The target is S-adenosylmethionine decarboxylase proenzyme from Candidatus Hadarchaeia.

Target sequence: MFVMGIHVIAEFFGVEAGRISRVDTVQEILERVVLESGLHPVDSAFHQFEPHGVSGFFLLRESHLSVHTWPEHRYVALDIFSCGSEEPAFKALDLLIKGLQPKSVKKHVIWRGPLEKD

Starting minibinder sequence: GVSYMTEKDFKEILKQFERMLRALLEMYKNGEVSKEEMILQAYKLAESQFGYEEHYELVEKIIKEA

A model of the two together, with the target as the first chain:
């Protein structure tokens, strides 16, 4: 199978607001996810919205991981883009689910490469 | 996130985004990624920031510097 990249786009619903309100909590979770998934961070940035809510992302050697939270809706939008191998991206998603404990998840996966369906 | 972003929030996020694009450009210059990979990753990173015009302008700037 020849794939140039995989983009995992996910929405988490019913996430406890306290878990996603502040940078320090979200950053700790994401740093653990990146480490345990085997992704290779190059840089990261996190932004605190007031009164609550976080945008965070990692530049990875594989591409990126990003998270945007809406504690007021108990909702997280996230995406993982990985060039080449899909396994670390799916591992990272599994670890995000374990760390954020959503009640439900909506997932879309987009493969990029010359095997595009018509 | 909040329902909308303040101008201060936007400027800080854009500054962080440019820093990351600079890091990506360095990865290309160091031979760690191909030019095609750099271009793809830069556009995908912009999409992760909801793809405002200012983000794509920075992507185009970085690509021209490569």
């Amino acid at each position: 199978m020849f794939v140039m990249g995989i983009h995992v786009i996910a929405e988490f619903f019913g996430v406890e607001a306290g878990r996603i309100s502040r940078v320090d909590t979200v950053q700790e979770i994401l740093e653990r996810v990146v480490l345990e998934s085997g992704l290779h961070p190059v840089d990261s940035a996190f932004h605190q919205f007031e009164p609550h809510g976080v945008s965070g992302f990692f530049l990875l050697r594989e591409s990126h991981l990003s998270v945007h939270t809406w504690p007021e809706h108990r909702y997280v939008a996230l995406d993982i883009f990985s060039c080449g191998s899909e396994e670390p991206a799916f591992k990272a998603l599994d670890l995000l689910i374990k760390g954020l404990q959503p009640k439900s998840v909506k997932k879309h996966v987009i493969w990029r490469g010359p095997l595009e369906k018509d | 996130g909040v329902s909308y972003m303040t101008e201060k929030d936007f400027k800080e996020i854009l500054k962080q985004f440019e820093r990351m694009l600079r890091a990506l450009l360095e990865m290309y210059k160091n031979g760690e990624v191909s030019k095609e990979e750099m271009i793809l990753q830069a556009y995908k990173l912009a999409e992760s920031q909801f793809g405002y015009e200012e983000h794509y302008e920075l992507v185009e700037k970085i690509i021209k510097e490569a």

Every structure and every change in binding described here is computed, not measured.

The first variant carries G1Y and L40I. The binder's Gly1 makes a backbone hydrogen bond with target Thr69, and its Leu40, on helix 2, rests against target Phe81. Predicted binding with the two swaps holds about level. Tyr1 gives up the hydrogen bond and leans on target Trp70, while Ile40 keeps the Phe81 contact. It looks like an even trade, and the starting design remains the parent sequence.

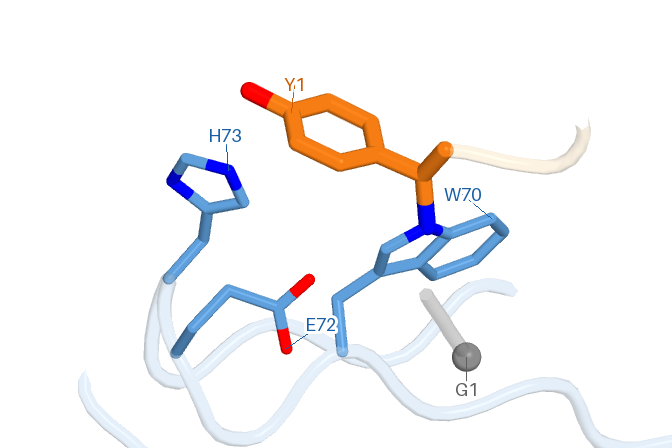
G1Y near target Trp70, Glu72 and His73, with the old binder overlaid on the new pose, the old residue gray, the new one orange and the target's residues blue. Only one of the repeated predictions is pictured each time, with dashes for its possible hydrogen bonds; the description keeps to bonds found in a majority of the models.

R19Q changes an arginine on helix 1 that forms a salt bridge with target Asp43 and a hydrogen bond to the backbone of target Ser44. After this swap, the binder is predicted to hold the target more loosely than the parent does. Gln19 still hydrogen-bonds to Asp43, but the charge pairing and the backbone bond are gone. The site probably needs arginine's reach and positive charge, and Arg19 stays.

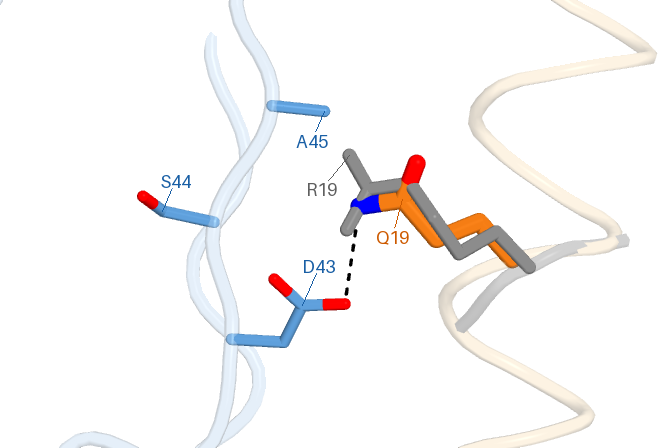
R19Q beside target Asp43, Ser44 and Ala45.

F17Y and F50L come together. The binder's Phe17 only grazes target Phe57, while its Phe50, in the loop after helix 2, lies against target His68 and Trp70. This variant's computed affinity is lower than the parent's. Tyr17 makes fuller contact with Phe57, but Leu50 finds no lasting partner. Losing an aromatic ring among other rings is a plausible cost, although the two swaps cannot be separated. Neither is kept.

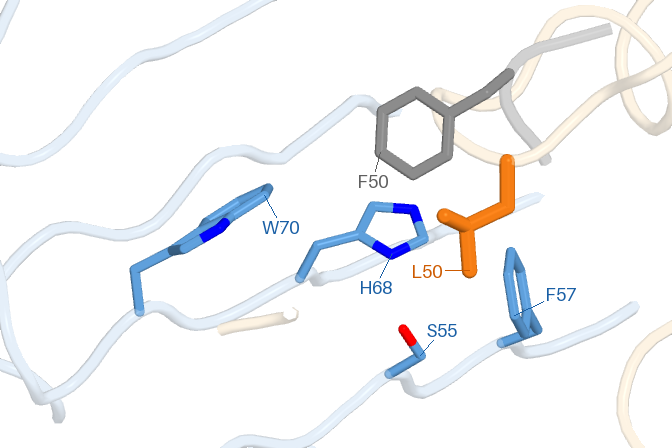
F50L with target Ser55, Phe57, His68 and Trp70.

Q41F replaces a helix 2 glutamine that touches target Ser63 and Cys83. Modelled binding with Q41F improves. Phe41 keeps those neighbors and adds target Glu62 and Phe81. Elsewhere, binder Ser3 gains a hydrogen bond to target Trp70, and binder Met27 reaches target Leu59. Phe81 and Cys83 offer a largely nonpolar surface, which a phenyl ring likely covers better than a polar amide can. This variant becomes the parent sequence.

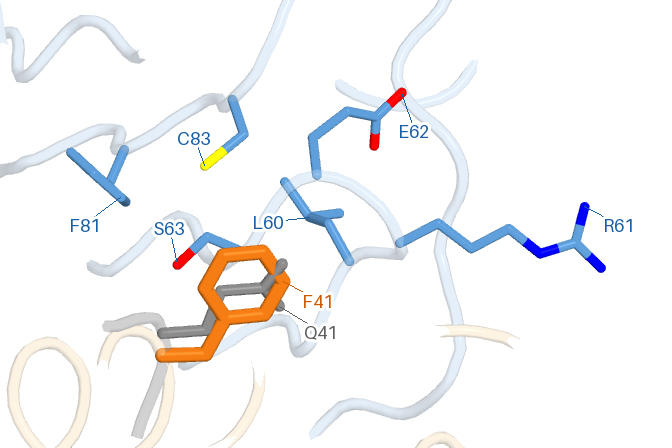
Q41F among target Glu62, Ser63, Phe81 and Cys83.

Next come G1V and Q16N. In this parent, the backbone of Gly1 bonds to that of target His52, and Gln16 lies over target Ala45 while hydrogen-bonding to the backbone of target Phe46. With both swaps, the binder is expected to grip less tightly, so they are dropped. Val1 trades its bond for contact with target Trp70, and binder Phe50 leaves target His68 and Trp70. Asn16 stays on Ala45 but, being a methylene shorter, apparently cannot reach Phe46. Either swap could be responsible.

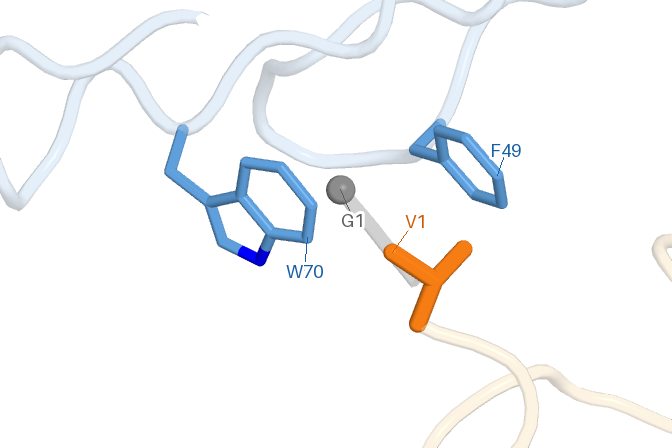
G1V near target Phe49 and Trp70, with the old binder superimposed on the new pose.

V2P is paired with M20L. The binder's Val2 sits against target Phe49 and Trp70, and its Met20 stretches across target Asp43, Ser44, Ala45 and Phe57. The pair's predicted affinity is higher than the parent's. Pro2 has the same partners as the valine, Leu20 keeps all but Phe57, and binder Gly1 moves its backbone bond from target His52 back to Thr69. Proline may stiffen the N-terminal loop, and leucine has less flexibility to lose on binding than methionine, but neither is tested alone. Both pass into the parent sequence.

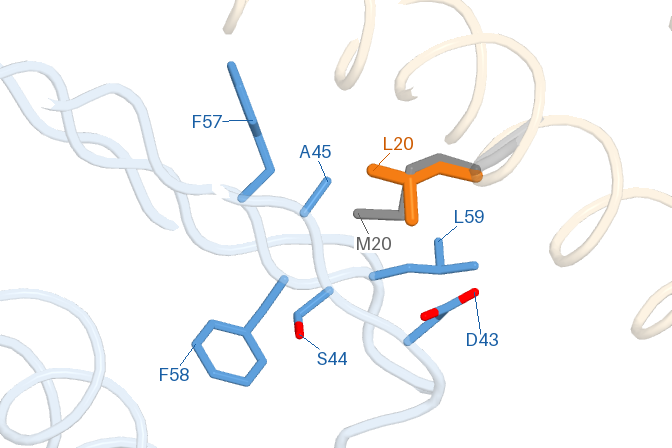
M20L over target Asp43, Ser44, Ala45 and Phe57.

A23Y and E47A alter two binder positions at the margins: Ala23 just brushes target Asp43 and Leu59, and Glu47 has no consistent contact. Computed binding with these swaps worsens sharply, and the parent stands. Tyr23 lies against target Val42, Asp43 and Leu59, while Ala47 remains out of contact. Binder Met27 loses Leu59, and binder Ser48 loses target His64. The tyrosine may crowd its neighbors, or the glutamate may matter within the binder, but the contacts do not account for so large a drop.

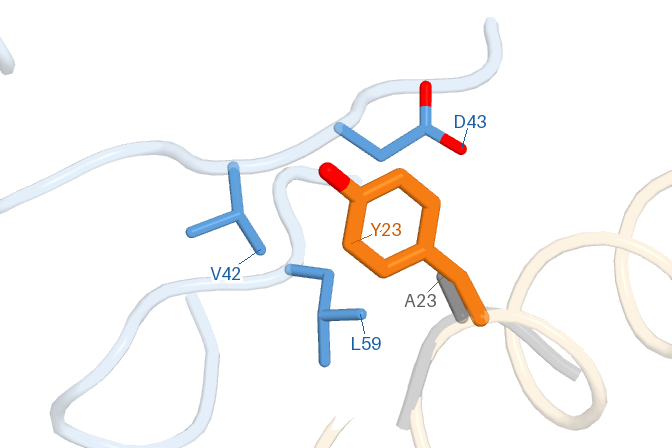
A23Y beside target Val42, Asp43 and Leu59.

Q16L and L24F both fall on helix 1, where Gln16 touches target Ala45 and bonds to the Phe46 backbone, and Leu24 meets target Leu59. After these swaps, the modelled hold on the target is far looser than the parent's. Leu16 retains Ala45, but its side chain cannot hydrogen-bond. Phe24 adds target Ser63, while binder Leu20 slides off target Ser44 and Ala45 onto Phe57. The missing bond, the added bulk or both may unseat the helix. Neither swap goes forward.

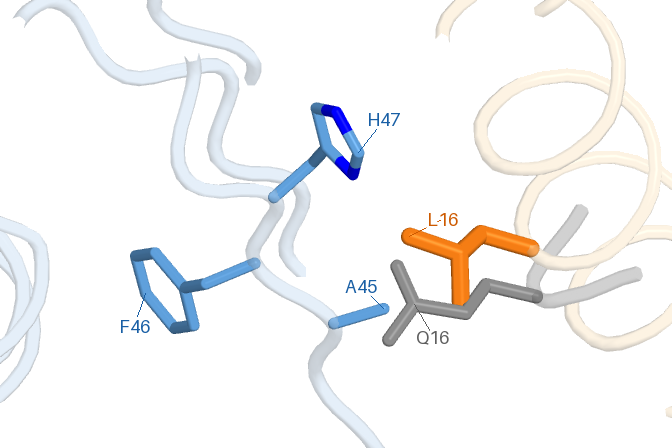
Q16L alongside target Ala45, Phe46 and His47.

Another variant combines G1Y with S3A in the binder's N-terminal loop, where Gly1 bonds to the backbone of target Thr69 and Ser3 to target Trp70. Its affinity is predicted to be lower than the parent's, and it is set aside. Tyr1 only skims target Phe49, Ser55, His68 and Trp70, and Ala3 has no stable contact. Binder Tyr4 instead engages target Glu50, Pro51 and His52. The loop seems to rearrange without making up for the hydrogen bonds it loses.

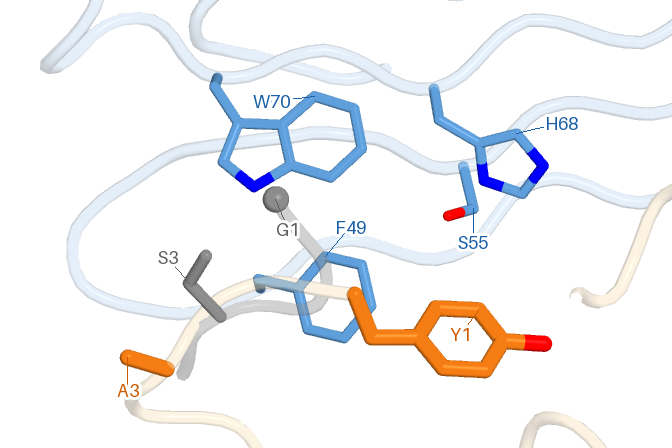
G1Y and S3A near target Phe49, Ser55, His68 and Trp70, with the old binder overlaid on the new pose.

S48N changes a helix 2 serine that nestles against target His64 and bonds through its backbone to target His68. Predicted binding with S48N worsens greatly. Asn48 keeps the backbone bond and forms hydrogen bonds to target His64 and Asp79, while binder Phe50 loses target Trp70. The new bonds look attractive, but a larger amide in a close fit may cost more in crowding and lost hydration than they repay. Ser48 is retained.

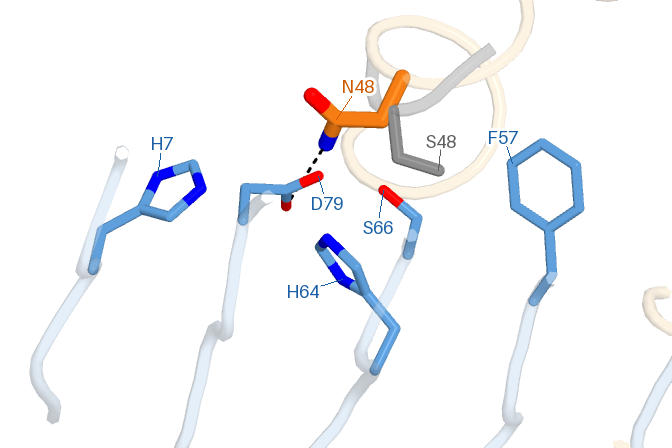
S48N among target His7, Phe57, His64, Ser66 and Asp79.

I13L and Q49N affect one helix each. The binder's Ile13 contacts target His47 and Phe49, and its Gln49 contacts target Phe57. After the two swaps, the binder is predicted to hold on more tightly than the parent does. Leu13 and Asn49 keep the same partners, and the backbone of binder Gly1 gains a hydrogen bond to target Trp70. A subtly better fit is plausible, though the contacts do not show which swap supplies it. Both join the parent sequence.

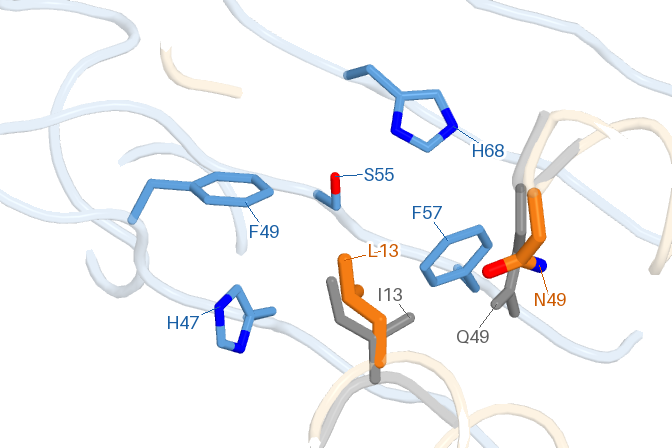
I13L and Q49N with target His47, Phe49, Ser55, Phe57 and His68.

L40I now appears with F50T. In the parent, Leu40 touches target Phe81 and Phe50 touches target His68. The variant's modelled affinity is lower, so it is not adopted. Ile40 keeps Phe81 and adds target Val3, Thr50 falls out of contact, and binder Ser48 shifts to hydrogen bonds with target His64 and Asp79. As with leucine earlier, replacing Phe50 empties that contact. This suggests the ring is useful, though both replacements come with a second swap.

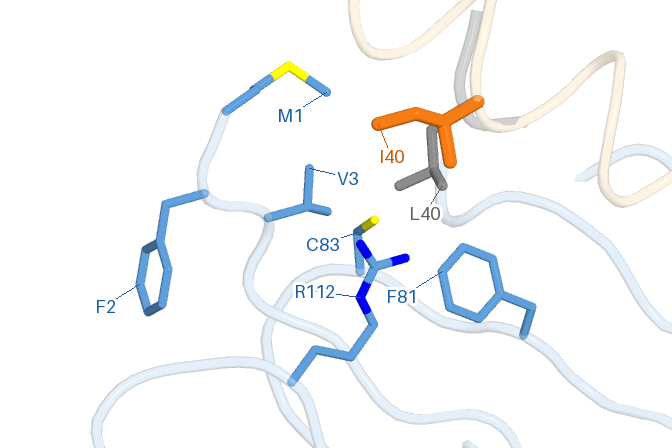
L40I near target Val3, Phe81, Cys83 and Arg112.

D9A replaces a helix 1 aspartate that hydrogen-bonds to target His47 and lies against target Phe49. Binding with D9A is computed to worsen steeply. Ala9 hardly reaches His47, and the whole binder shifts on the target. The bond between carboxylate and histidine probably helps fix this end of the helix in place, which a methyl group cannot do. Asp9 stays.

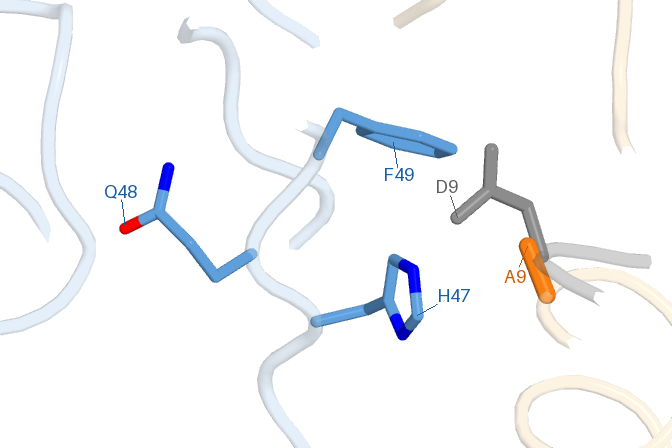
D9A beside target His47, Gln48 and Phe49.

D9Y and N49D change that same binder aspartate, on target His47 and Phe49, along with the asparagine on target Phe57. After these swaps, the expected grip is much weaker than the parent's, and both are discarded. The binder adopts a different pose, with Tyr9 on target Ile110 and Asp49 touching target His64 while forming a salt bridge and a backbone bond with target Arg112. Losing the His47 bond or placing a charge beside Phe57 could each disfavor the original arrangement.

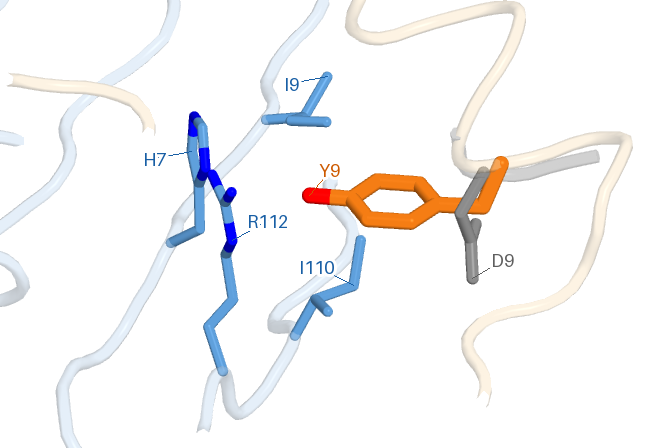
D9Y with target His7, Ile9, Ile110 and Arg112, the old binder superimposed on the new pose.

F41Q puts the starting glutamine back where the binder's Phe41 contacts target Glu62, Ser63, Phe81 and Cys83. This variant's predicted affinity is lower than the parent's. Gln41 keeps only Ser63, and binder Gly1 loses its bonds to target Thr69 and Trp70, although binder Glu32 forms a salt bridge with target Arg61. The exchange gives a consistent answer in both directions, supporting the idea that this patch prefers a large nonpolar ring. Phe41 remains.

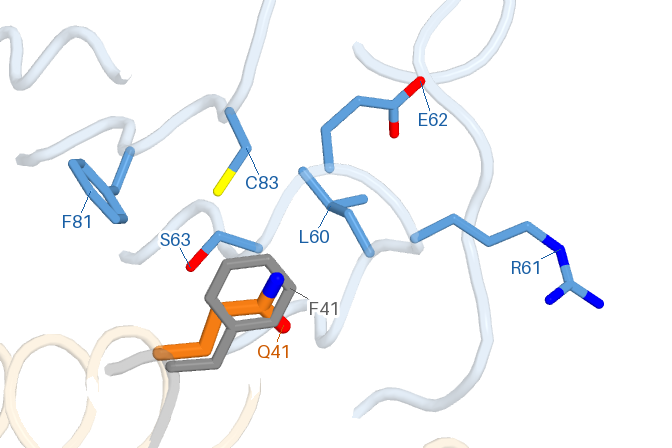
F41Q among target Glu62, Ser63, Phe81 and Cys83.

N49L alters the helix 2 asparagine that rests on target Phe57. Modelled binding with N49L worsens markedly. Leu49 still touches Phe57, but binder Leu45 and Ser48 come away from target His64, Ser48 bonds to target Ser66 and Asp79, and binder Gln16 loses its bond to target Phe46. Leucine might seem a natural partner for a phenyl ring, yet here its shape or lack of polarity appears to disturb the surrounding fit. The parent keeps Asn49.

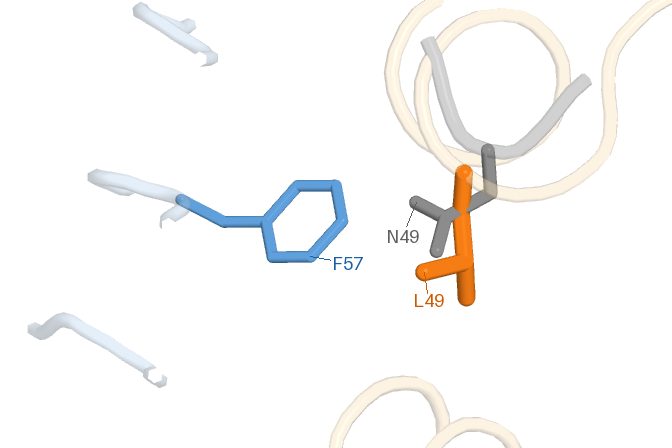
N49L next to target Phe57.

D9E is combined with L40R. The parent's Asp9 engages target His47 and Phe49, and its Leu40 lies on target Phe81. With this pair, the binder is predicted to hold on far more loosely. It docks differently, with Glu9 against target Ile110 and Arg40 in a salt bridge with target Asp43. The longer acid may miss the geometry needed at His47, and arginine may be unwelcome on nonpolar Phe81, but their effects are entangled. Neither is carried forward.

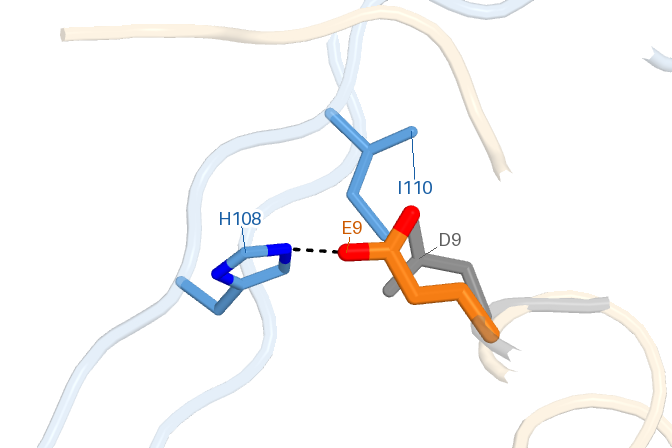
D9E near target His108 and Ile110, with the old binder overlaid on the new pose.

L13S comes with K44N. The binder's Leu13 sits against target His47 and Phe49, while its Lys44 lies along target Phe81, close to the like charge of target Arg112. The variant's computed affinity is far below that of the parent, which is retained. Ser13 scarcely touches His47, and Asn44 leaves Phe81 for target His64. Binder Gly1 and Gln16 also lose hydrogen bonds to target Trp70 and Phe46, respectively. Both swaps strip nonpolar surface from aromatic partners, which likely outweighs any relief of charge repulsion.

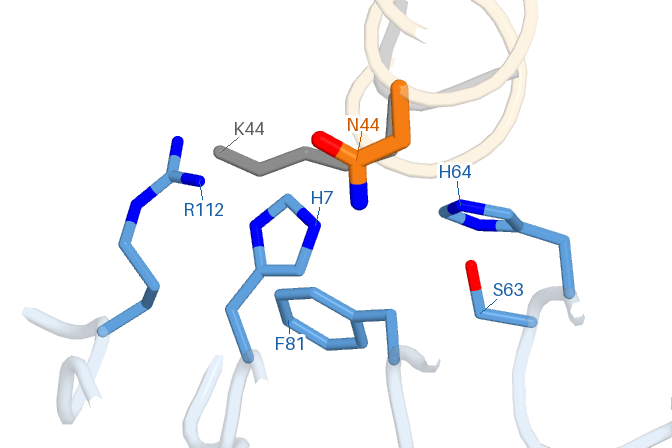
K44N with target His64, Phe81 and Arg112.

P2L is paired with L24R. The binder's Pro2 touches target Phe49 and bonds through its backbone to target Trp70, and its Leu24 meets target Leu59. Predicted binding with the pair worsens. Leu2 rests on Phe49 and Trp70, and Arg24 keeps Leu59 while bonding to the backbone of target Leu60 and Arg61. However, the binder's backbone bonds to Trp70 disappear, as does the bond from its Gln16 to target Phe46. A looser loop or a nudged helix could explain the result, and neither swap is kept.

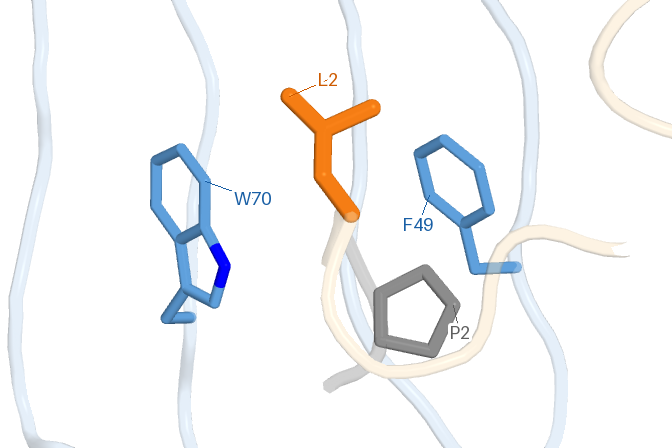
P2L beside target Phe49 and Trp70, with the old binder superimposed on the new pose.

The best design overall carries V2P, I13L, M20L, Q41F and Q49N. It is predicted to bind far better than the starting design, and its interface is modelled with confidence.

Final sequence: GPSYMTEKDFKELLKQFERLLRALLEMYKNGEVSKEEMILFAYKLAESNFGYEEHYELVEKIIKEA

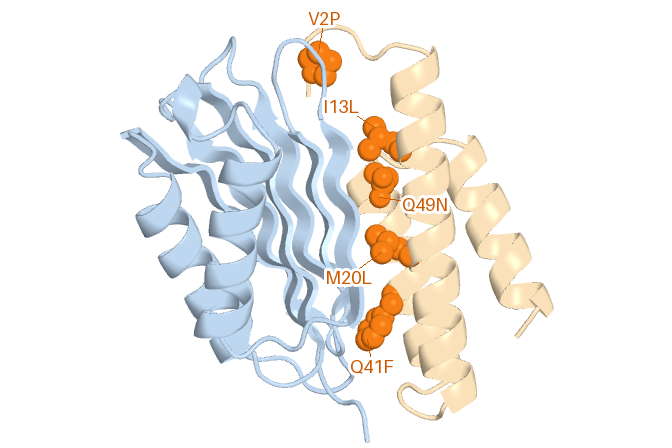
The whole final complex, with the target pale blue, the binder pale orange and the side chains that differ from the start as orange spheres.

For this target, the predictions favor a binder whose first helix combines precise polar contacts with moderate nonpolar bulk along the strand from target Asp43 to His47. Single swaps support Asp9 for its bond to His47 and Arg19 for its salt bridge to Asp43. Paired swaps suggest, less firmly, a glutamine at binder position 16 to reach the target backbone, and leucines at 13, 20 and 24. On helix 2, the clearest preference is for Phe41 against target Phe81 and Cys83, with a small serine at binder position 48 and an amide, asparagine in the best design, at 49. The favored binder also keeps Leu40 and Lys44 on target Phe81, an aromatic Phe50 on target His68, and a Gly1 and Pro2 whose backbone bonds to the target around Thr69 and Trp70.

The predictions argue against trimming the binder's Asp9, neutralizing its Arg19, enlarging its Ser48 to asparagine or putting leucine at its position 49. They also counsel caution with aromatic bulk at binder positions 23 and 24 and with new charges at 40 and 49, though these appear only in pairs. Above all, they favor keeping the existing anchors seated over adding a hydrogen bond or salt bridge at their expense.